Client: The target is the ribonuclease P protein component: MGCGEETPPCPMTPNTHRGDGIFLRSSRDIQIVKQHGRRMSTGLFNLLAYKMDDAPSRVGIIVGKRFGNAVRRNRAKRVFRELVRQLYPDLVAGRGLLVFPKRDALLQSREGLVQAWRTSLERLHLLRSRAC

The starting design is a 78-residue minibinder: GGGDYEYPDEIDRIIDILSSAKTAEEVADRLRDLIDQGVSLDDLKEALSYFYIAEVDSEELAAEIKAAASRVFDEARQ

Backbone model:
């Protein structure tokens, strides 16, 4: 939190940039996104996105035990939290997202994973317009 | 705030069993076996909701799995 500006200059309601405020953890909200979300699959993760009410977007990271042992699962969570934070300022508001990492994501370079995440968000029209 | 969401152990176990299946018919067979073992339909439905998203990449296969699972659950309700 070293930045003097809290939000982008866009007049739209910005997403929160606090760590706790950007992650979707509510079981109820997870079920809503799981039931209604638009799906996208890649070789590195599966993604669901659902248009919620006018609230900051939130992203849930779901790693099941089939992913690996606790060390690998915690690493996946850490990697994906950083990935989500990096592009969160550009994410449209009002969305619930769920991402399901695949094991191959940990084999990718950080740049490759960022590019896959960015590309997925672009394809789902989840990145803010620069024209605002 | 809490930590990241994790599956309950029983849900995760069911997902693991379903993941051995390669076809919708095999998923249905696994579901029938689990029902025979006394696993609740609520737990099976919750596990499927994650399995469909996390472990199945093909939309066509996912639709086949949903249809097959619905038939199994209809059979179990009779």
């Amino acid at each position: 939190m070293g930045c003097g500006e809290e939000t982008p200059p866009c007049p739209m309601t910005p997403n929160t940039h606090r760590g706790d405020g950007i992650f979707l953890r509510s079981s109820r909200d997870i079920q809503i996104v799981k039931q209604h979300g638009r799906r996208m699959s890649t070789g590195l993760f599966n993604l669901l996105a659902y248009k919620m009410d006018d609230a900051p977007s939130r992203v849930g990271i779901i790693v099941g035990k089939r992913f690996g042992n606790a060390v690998r699962r915690n690493r996946a969570k850490r990697v994906f939290r950083e990935l989500v934070r990096q592009l969160y300022p550009d994410l449209v508001a009002g969305r619930g997202l769920l991402v399901f990492p695949k094991r191959d994501a940990l084999l990718q370079s950080r740049e490759g994973l960022v590019q896959a995440w960015r590309t997925s968000l672009e394809r789902l029209h989840l990145l803010r317009s620069r024209a605002c | 705030g809490g930590g990241d969401y994790e599956y309950p152990d029983e849900i995760d176990r069911i997902i693991d069993i379903l993941s051995s299946a390669k076809t919708a018919e095999e998923v249905a067979d696994r579901l029938r076996d689990l029902i025979d073992q006394g696993v609740s339909l609520d737990d099976l439905k919750e596990a499927l909701s994650y399995f469909y998203i996390a472990e199945v990449d093909s939309e066509e296969l996912a639709a086949e799995i949903k249809a097959a699972a619905s038939r199994v659950f209809d059979e179990a309700r009779q």

What does the site look like?

Consultant: It is rich in positive charge, including target K34, R39, K65, R66, K77, R81 and K102, with hydrophobic surface at L48, I62 and F100. The binder meets it mainly through an N-terminal strand, helix 1, helix 3 and the following loop. All the structures and effects we discuss are computed predictions, with no experimental measurement behind them.

Client: Each candidate is compared with the best design so far, the reference. What happens with V56S?

Consultant: Binder V56, in the loop after helix 3, hydrogen-bonds to target R39 through its backbone. The swap is predicted to be deleterious, and the candidate has no reliable bound arrangement. Serine has the same backbone groups, so valine may matter for shaping the loop.

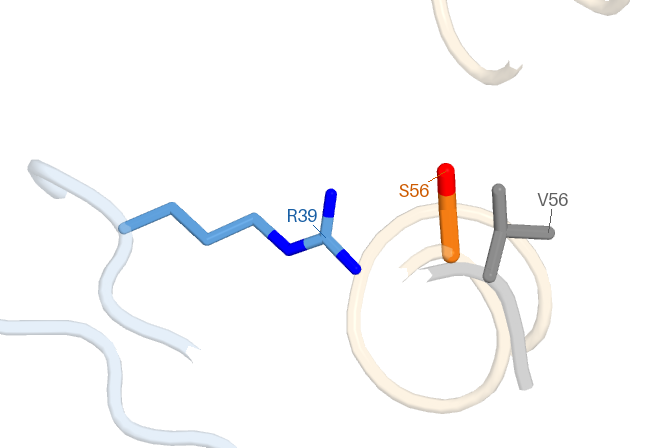
V56S near target R39, with the old side chain gray, the new one orange and target residues blue. Here and below, any dashes link polar atoms that lie close in one sampled model; the text goes by what most predictions agree on, which may be fewer bonds.

Client: And D57N, next door?

Consultant: Binder D57 forms a salt bridge with target K102. The predicted effect is neutral, so the reference stays. Asparagine hydrogen-bonds to target S41, N46 and K102, which may compensate for the missing charge. The binder's N-terminal backbone also trades its G3 bond to target R25 for pairing with target I61 and V63.

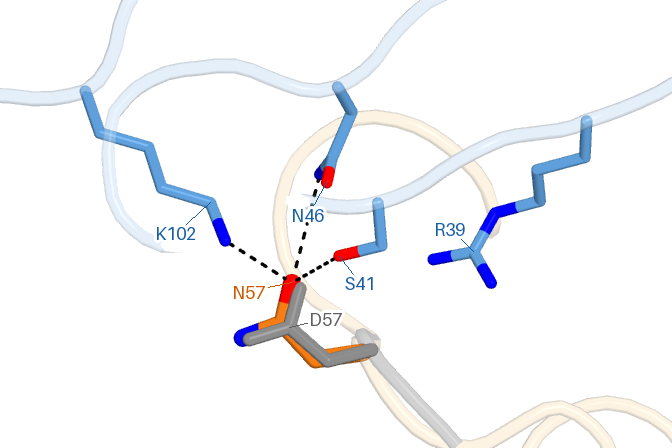
D57N with target R39, S41, N46 and K102.

Client: What about Y52S in helix 3?

Consultant: Binder Y52 reaches target R39 through a backbone hydrogen bond. Predicted binding is about the same. Serine keeps that bond, suggesting that the ring contributes little to the interface. The swap is not kept.

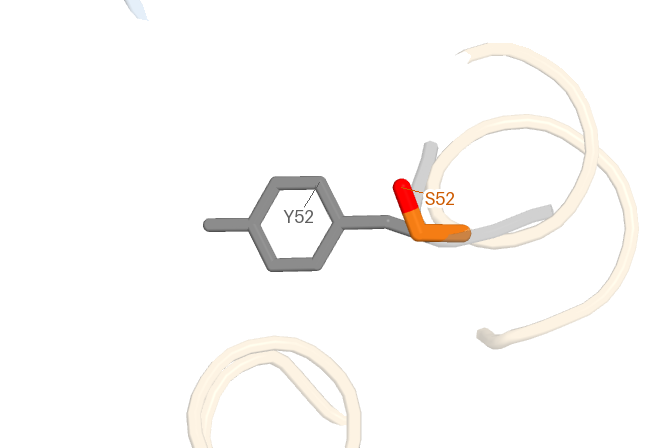
Y52S, with no target residue near enough to be drawn.

Client: How does E59D fare?

Consultant: Binder E59, in helix 4, makes a salt bridge with target R39. Shortening it is predicted to be harmless, with no gain to carry forward. Aspartate forms the same bridge, so either acid appears long enough.

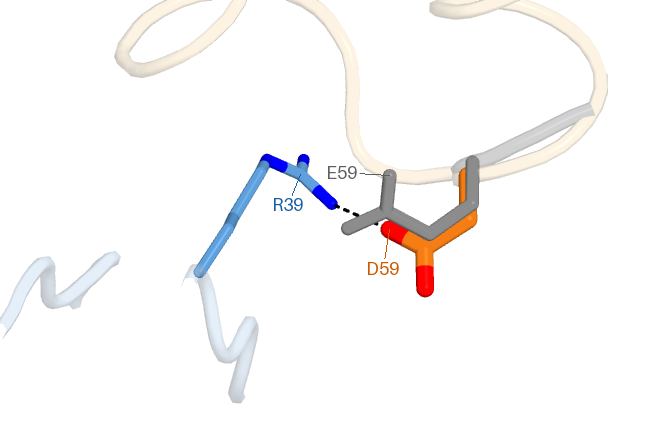
E59D beside target R39.

Client: Back at binder position 52, what does Y52R do?

Consultant: It replaces the tyrosine whose backbone bonds to target R39, and is predicted to be neutral. That bond survives, again suggesting little need for the ring. Some N-terminal contacts rearrange, but the starting design remains the reference.

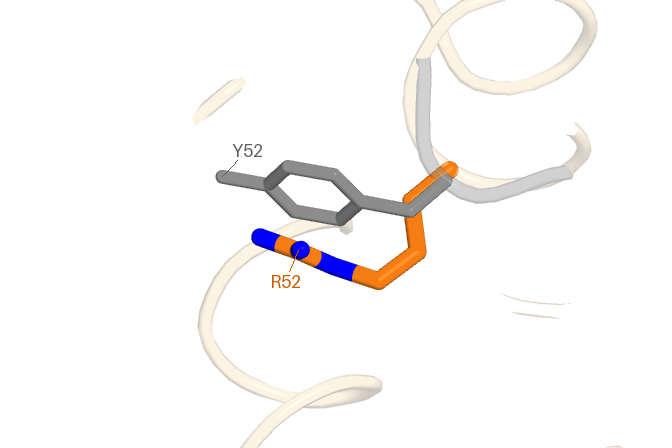
Close-up of Y52R on the binder.

Client: What about D4Y in the strand?

Consultant: Binder D4 rests against target K77 and forms a salt bridge with R81. This candidate is a better predicted binder and becomes the reference. Tyrosine gives up the bridge and lies against target I61 and K77, while binder Y5 gains backbone hydrogen bonds with target I61 and V63. That strand pairing also appears in neutral candidates, so the likelier source of the gain is the ring covering isoleucine and the hydrocarbon stem of lysine.

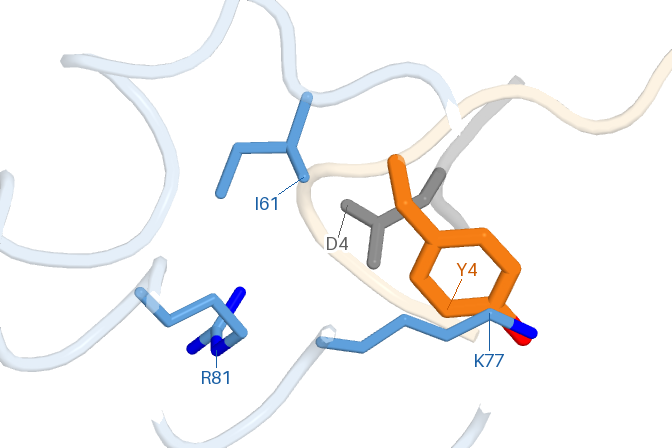
D4Y with target I61, K77 and R81.

Client: With that in place, how about D12E?

Consultant: Binder D12, in helix 1, sits against target K65 and hydrogen-bonds to its backbone. Predicted binding is weaker, so aspartate stays. Glutamate retains those interactions and also reaches target G64 and the R66 backbone, so the contacts don't explain the loss. A longer, more flexible chain may cost more to hold in place.

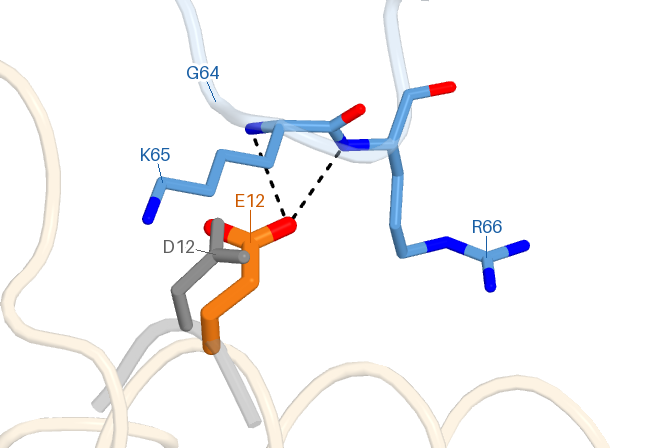
D12E with target G64, K65 and R66.

Client: And Y52D?

Consultant: Binder Y52 still has just its backbone bond to target R39. The predicted effect is strongly negative, and the binder can no longer be placed with confidence. Since serine and arginine are tolerated in the earlier background, losing the ring is an unlikely cause. Aspartate is a poor helix former, and its charge may also disturb this already acidic stretch of the binder.

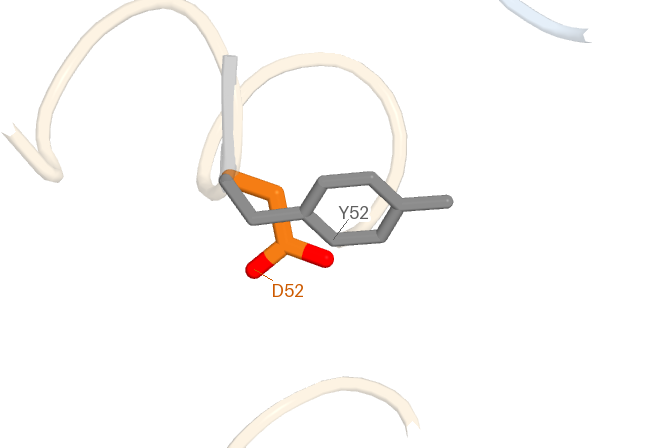
Close-up of Y52D on the binder.

Client: What does E6N do?

Consultant: Binder E6, on the strand, forms salt bridges with target R73 and K77 and lies along K77. The candidate is a poorer predicted binder, with no dependable docking geometry. Asparagine is shorter and uncharged, so it probably cannot engage that basic patch as well.

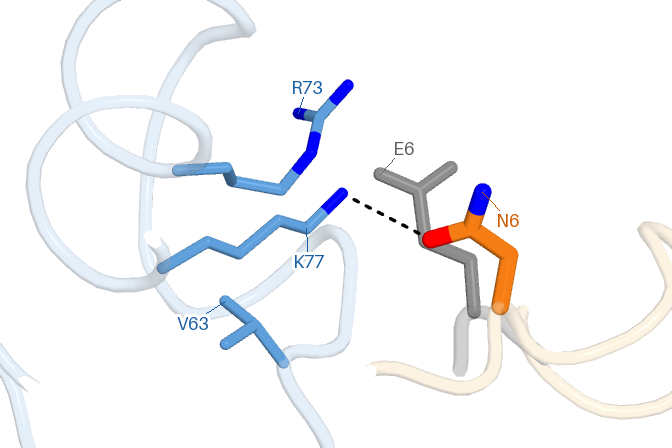
E6N with target V63, R73 and K77.

Client: What about the pair D9Y+E46Y?

Consultant: Binder D9, in helix 1, has a salt bridge to target K65, while binder E46, in helix 3, only grazes target K34. Together the swaps are predicted to be very harmful. No trustworthy bound structure emerges. Replacing acids near lysines with bulky rings may spoil both charge matching and fit, though the blame can't be divided between them.

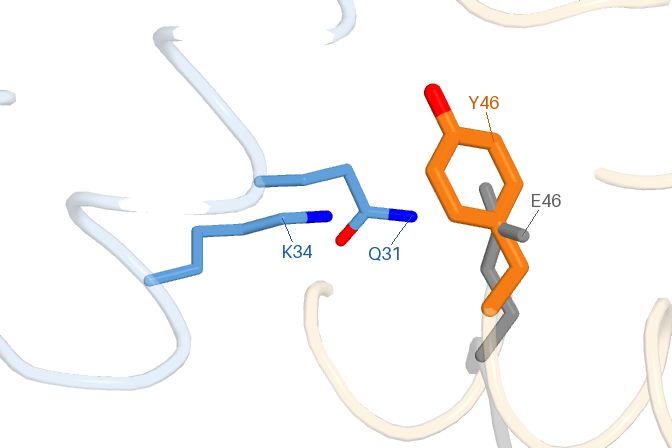
E46Y with target Q31 and K34.

Client: And Y52A+A54V, both in helix 3?

Consultant: Binder Y52 has its backbone bond to target R39. Binder A54 touches target F100 and bonds through its backbone to target N46. The pair is predicted to be beneficial and becomes the reference.

Binder A52 hardly reaches R39, and V54 keeps the F100 contact without the N46 bond. Farther away, binder G3 and Y7 gain backbone pairing with target I61 and V63, respectively, and binder Y4 now touches V63. Binder E6 loses target K77, and binder S19 loses its bond to target R66. The extended pairing may outweigh those losses, but this candidate isolates neither swap.

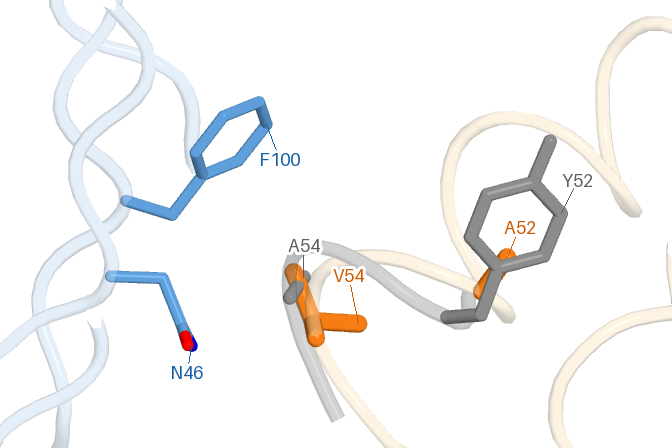
Y52A+A54V with target N46 and F100.

Client: What happens with A62L?

Consultant: Binder A62, in helix 4, has no lasting contact with the target. Predicted binding is much weaker, and alanine stays. Leucine makes no lasting contact either, yet binder Y4 and Y7 lose their hold on target V63, even as binder E6 regains target K77. The larger side chain may disturb the binder's own packing and shift the strand indirectly.

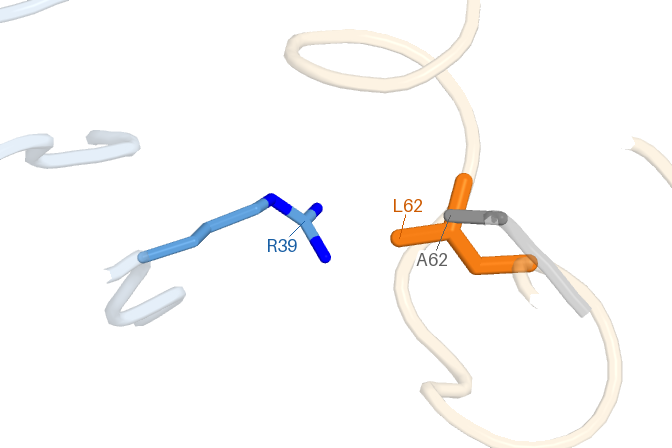
A62L with target R39.

Client: How about G2D+D36A?

Consultant: Binder G2, in the N-terminal loop, makes a backbone hydrogen bond to target R81. Binder D36, in helix 2, has no persistent target partner. The predicted effect is positive, and both swaps enter the reference. Binder D2 keeps the backbone bond and adds a salt bridge to target K77, while A36 remains unengaged. The bridge is a plausible cause, but a contribution from D36A can't be excluded.

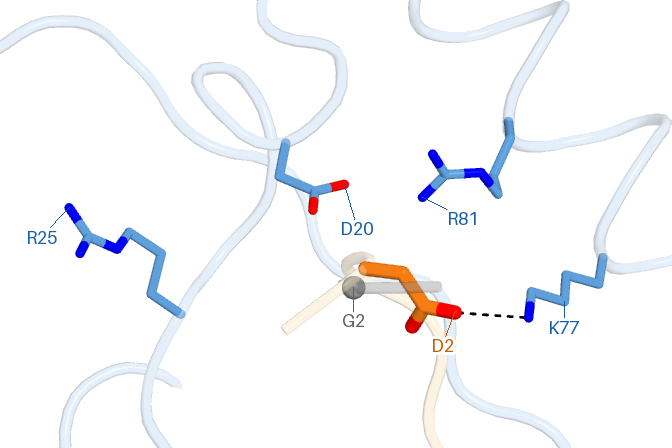
G2D with target D20, R25, K77 and R81.

Client: What about V54A, which restores the original residue?

Consultant: Binder V54 leans on target F100. The reversal is predicted to be helpful and gives the new reference. Alanine still touches F100 and recovers the backbone bond to target N46. Binder S19 re-engages target R66 and binder I53 meets target K34, although binder E59 loses its bridge to target R39. The smaller side chain probably lets helix 3 seat better. This also hints that Y52A drives the earlier paired gain, though the background differs.

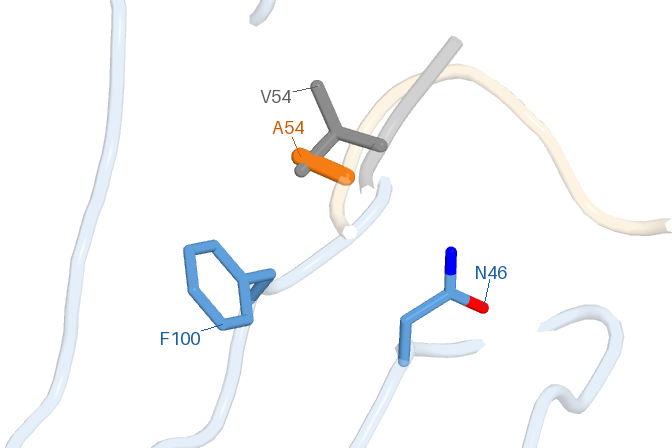
V54A with target N46 and F100.

Client: And D9I?

Consultant: Binder D9 still pairs with target K65. The candidate is a far poorer predicted binder. Isoleucine finds no stable partner, and binder D57 loses its hydrogen bond to target S41. Removing the salt bridge is the likely cause, which also fits the D9Y+E46Y result.

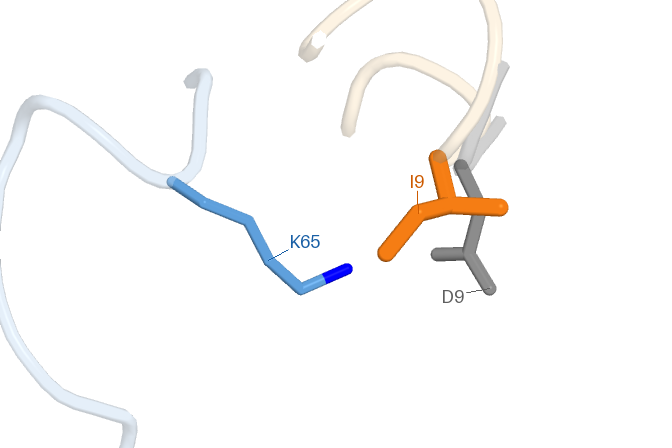
D9I beside target K65.

Client: What does D12Q do?

Consultant: Binder D12 still touches target K65 and bonds to its backbone. The swap is predicted to be strongly deleterious. Glutamine keeps both interactions and also touches target R66, while binder S19 stops resting against R66 and binder D57 loses its bond to target N46. These shifts don't clearly explain so large a drop. Taken with D12E, the result suggests that both aspartate's short reach and its charge matter.

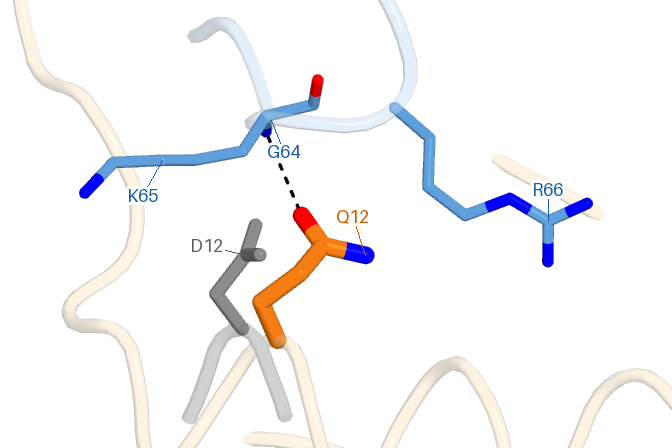
D12Q with target G64, K65 and R66.

Client: Which design comes out best overall?

Consultant: The one carrying G2D+D4Y+D36A+Y52A, a far better predicted binder than the start, with a confidently modelled interface: GDGYYEYPDEIDRIIDILSSAKTAEEVADRLRDLIAQGVSLDDLKEALSYFAIAEVDSEELAAEIKAAASRVFDEARQ

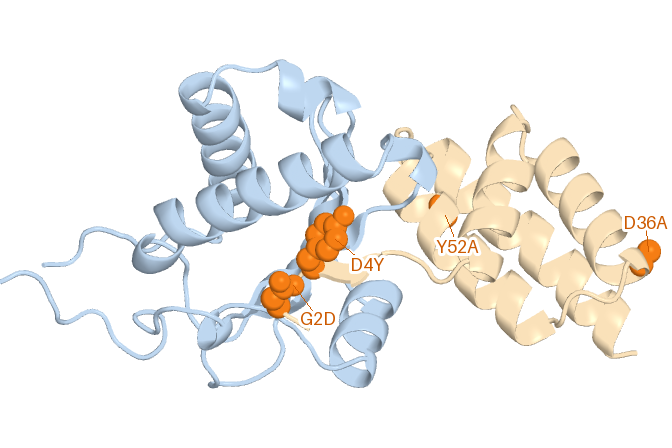
The final complex, with the target pale blue, the binder pale orange and side chains that differ from the start as orange spheres.

Client: So what does this target want from a binder?

Consultant: The predictions favor a strand that pairs with the backbone of target I61 and V63, with binder Y4, Y5 and Y7 covering the nearby hydrophobic side chains. At binder position 4, an aromatic ring is preferred to an acid. On helix 3, binder Y50, I53 and A54 gather around target F100, with small alanine favored over valine at 54.

Around these contacts, they favor acids facing basic residues, especially binder D9 and the short D12 at target K65, and binder E6 near target R73. Binder D2 may help at target K77, and binder D16 and E55 pair with target R66, though neither is varied. Binder position 57 tolerates a neutral hydrogen-bonding side chain.

On the binder, they argue against removing the acids at 6 and 9, lengthening residue 12, or placing aspartate at 52, serine at 56 or leucine at 62. Those last cases suggest that a side chain can matter without touching the target, probably by shaping the binder that does.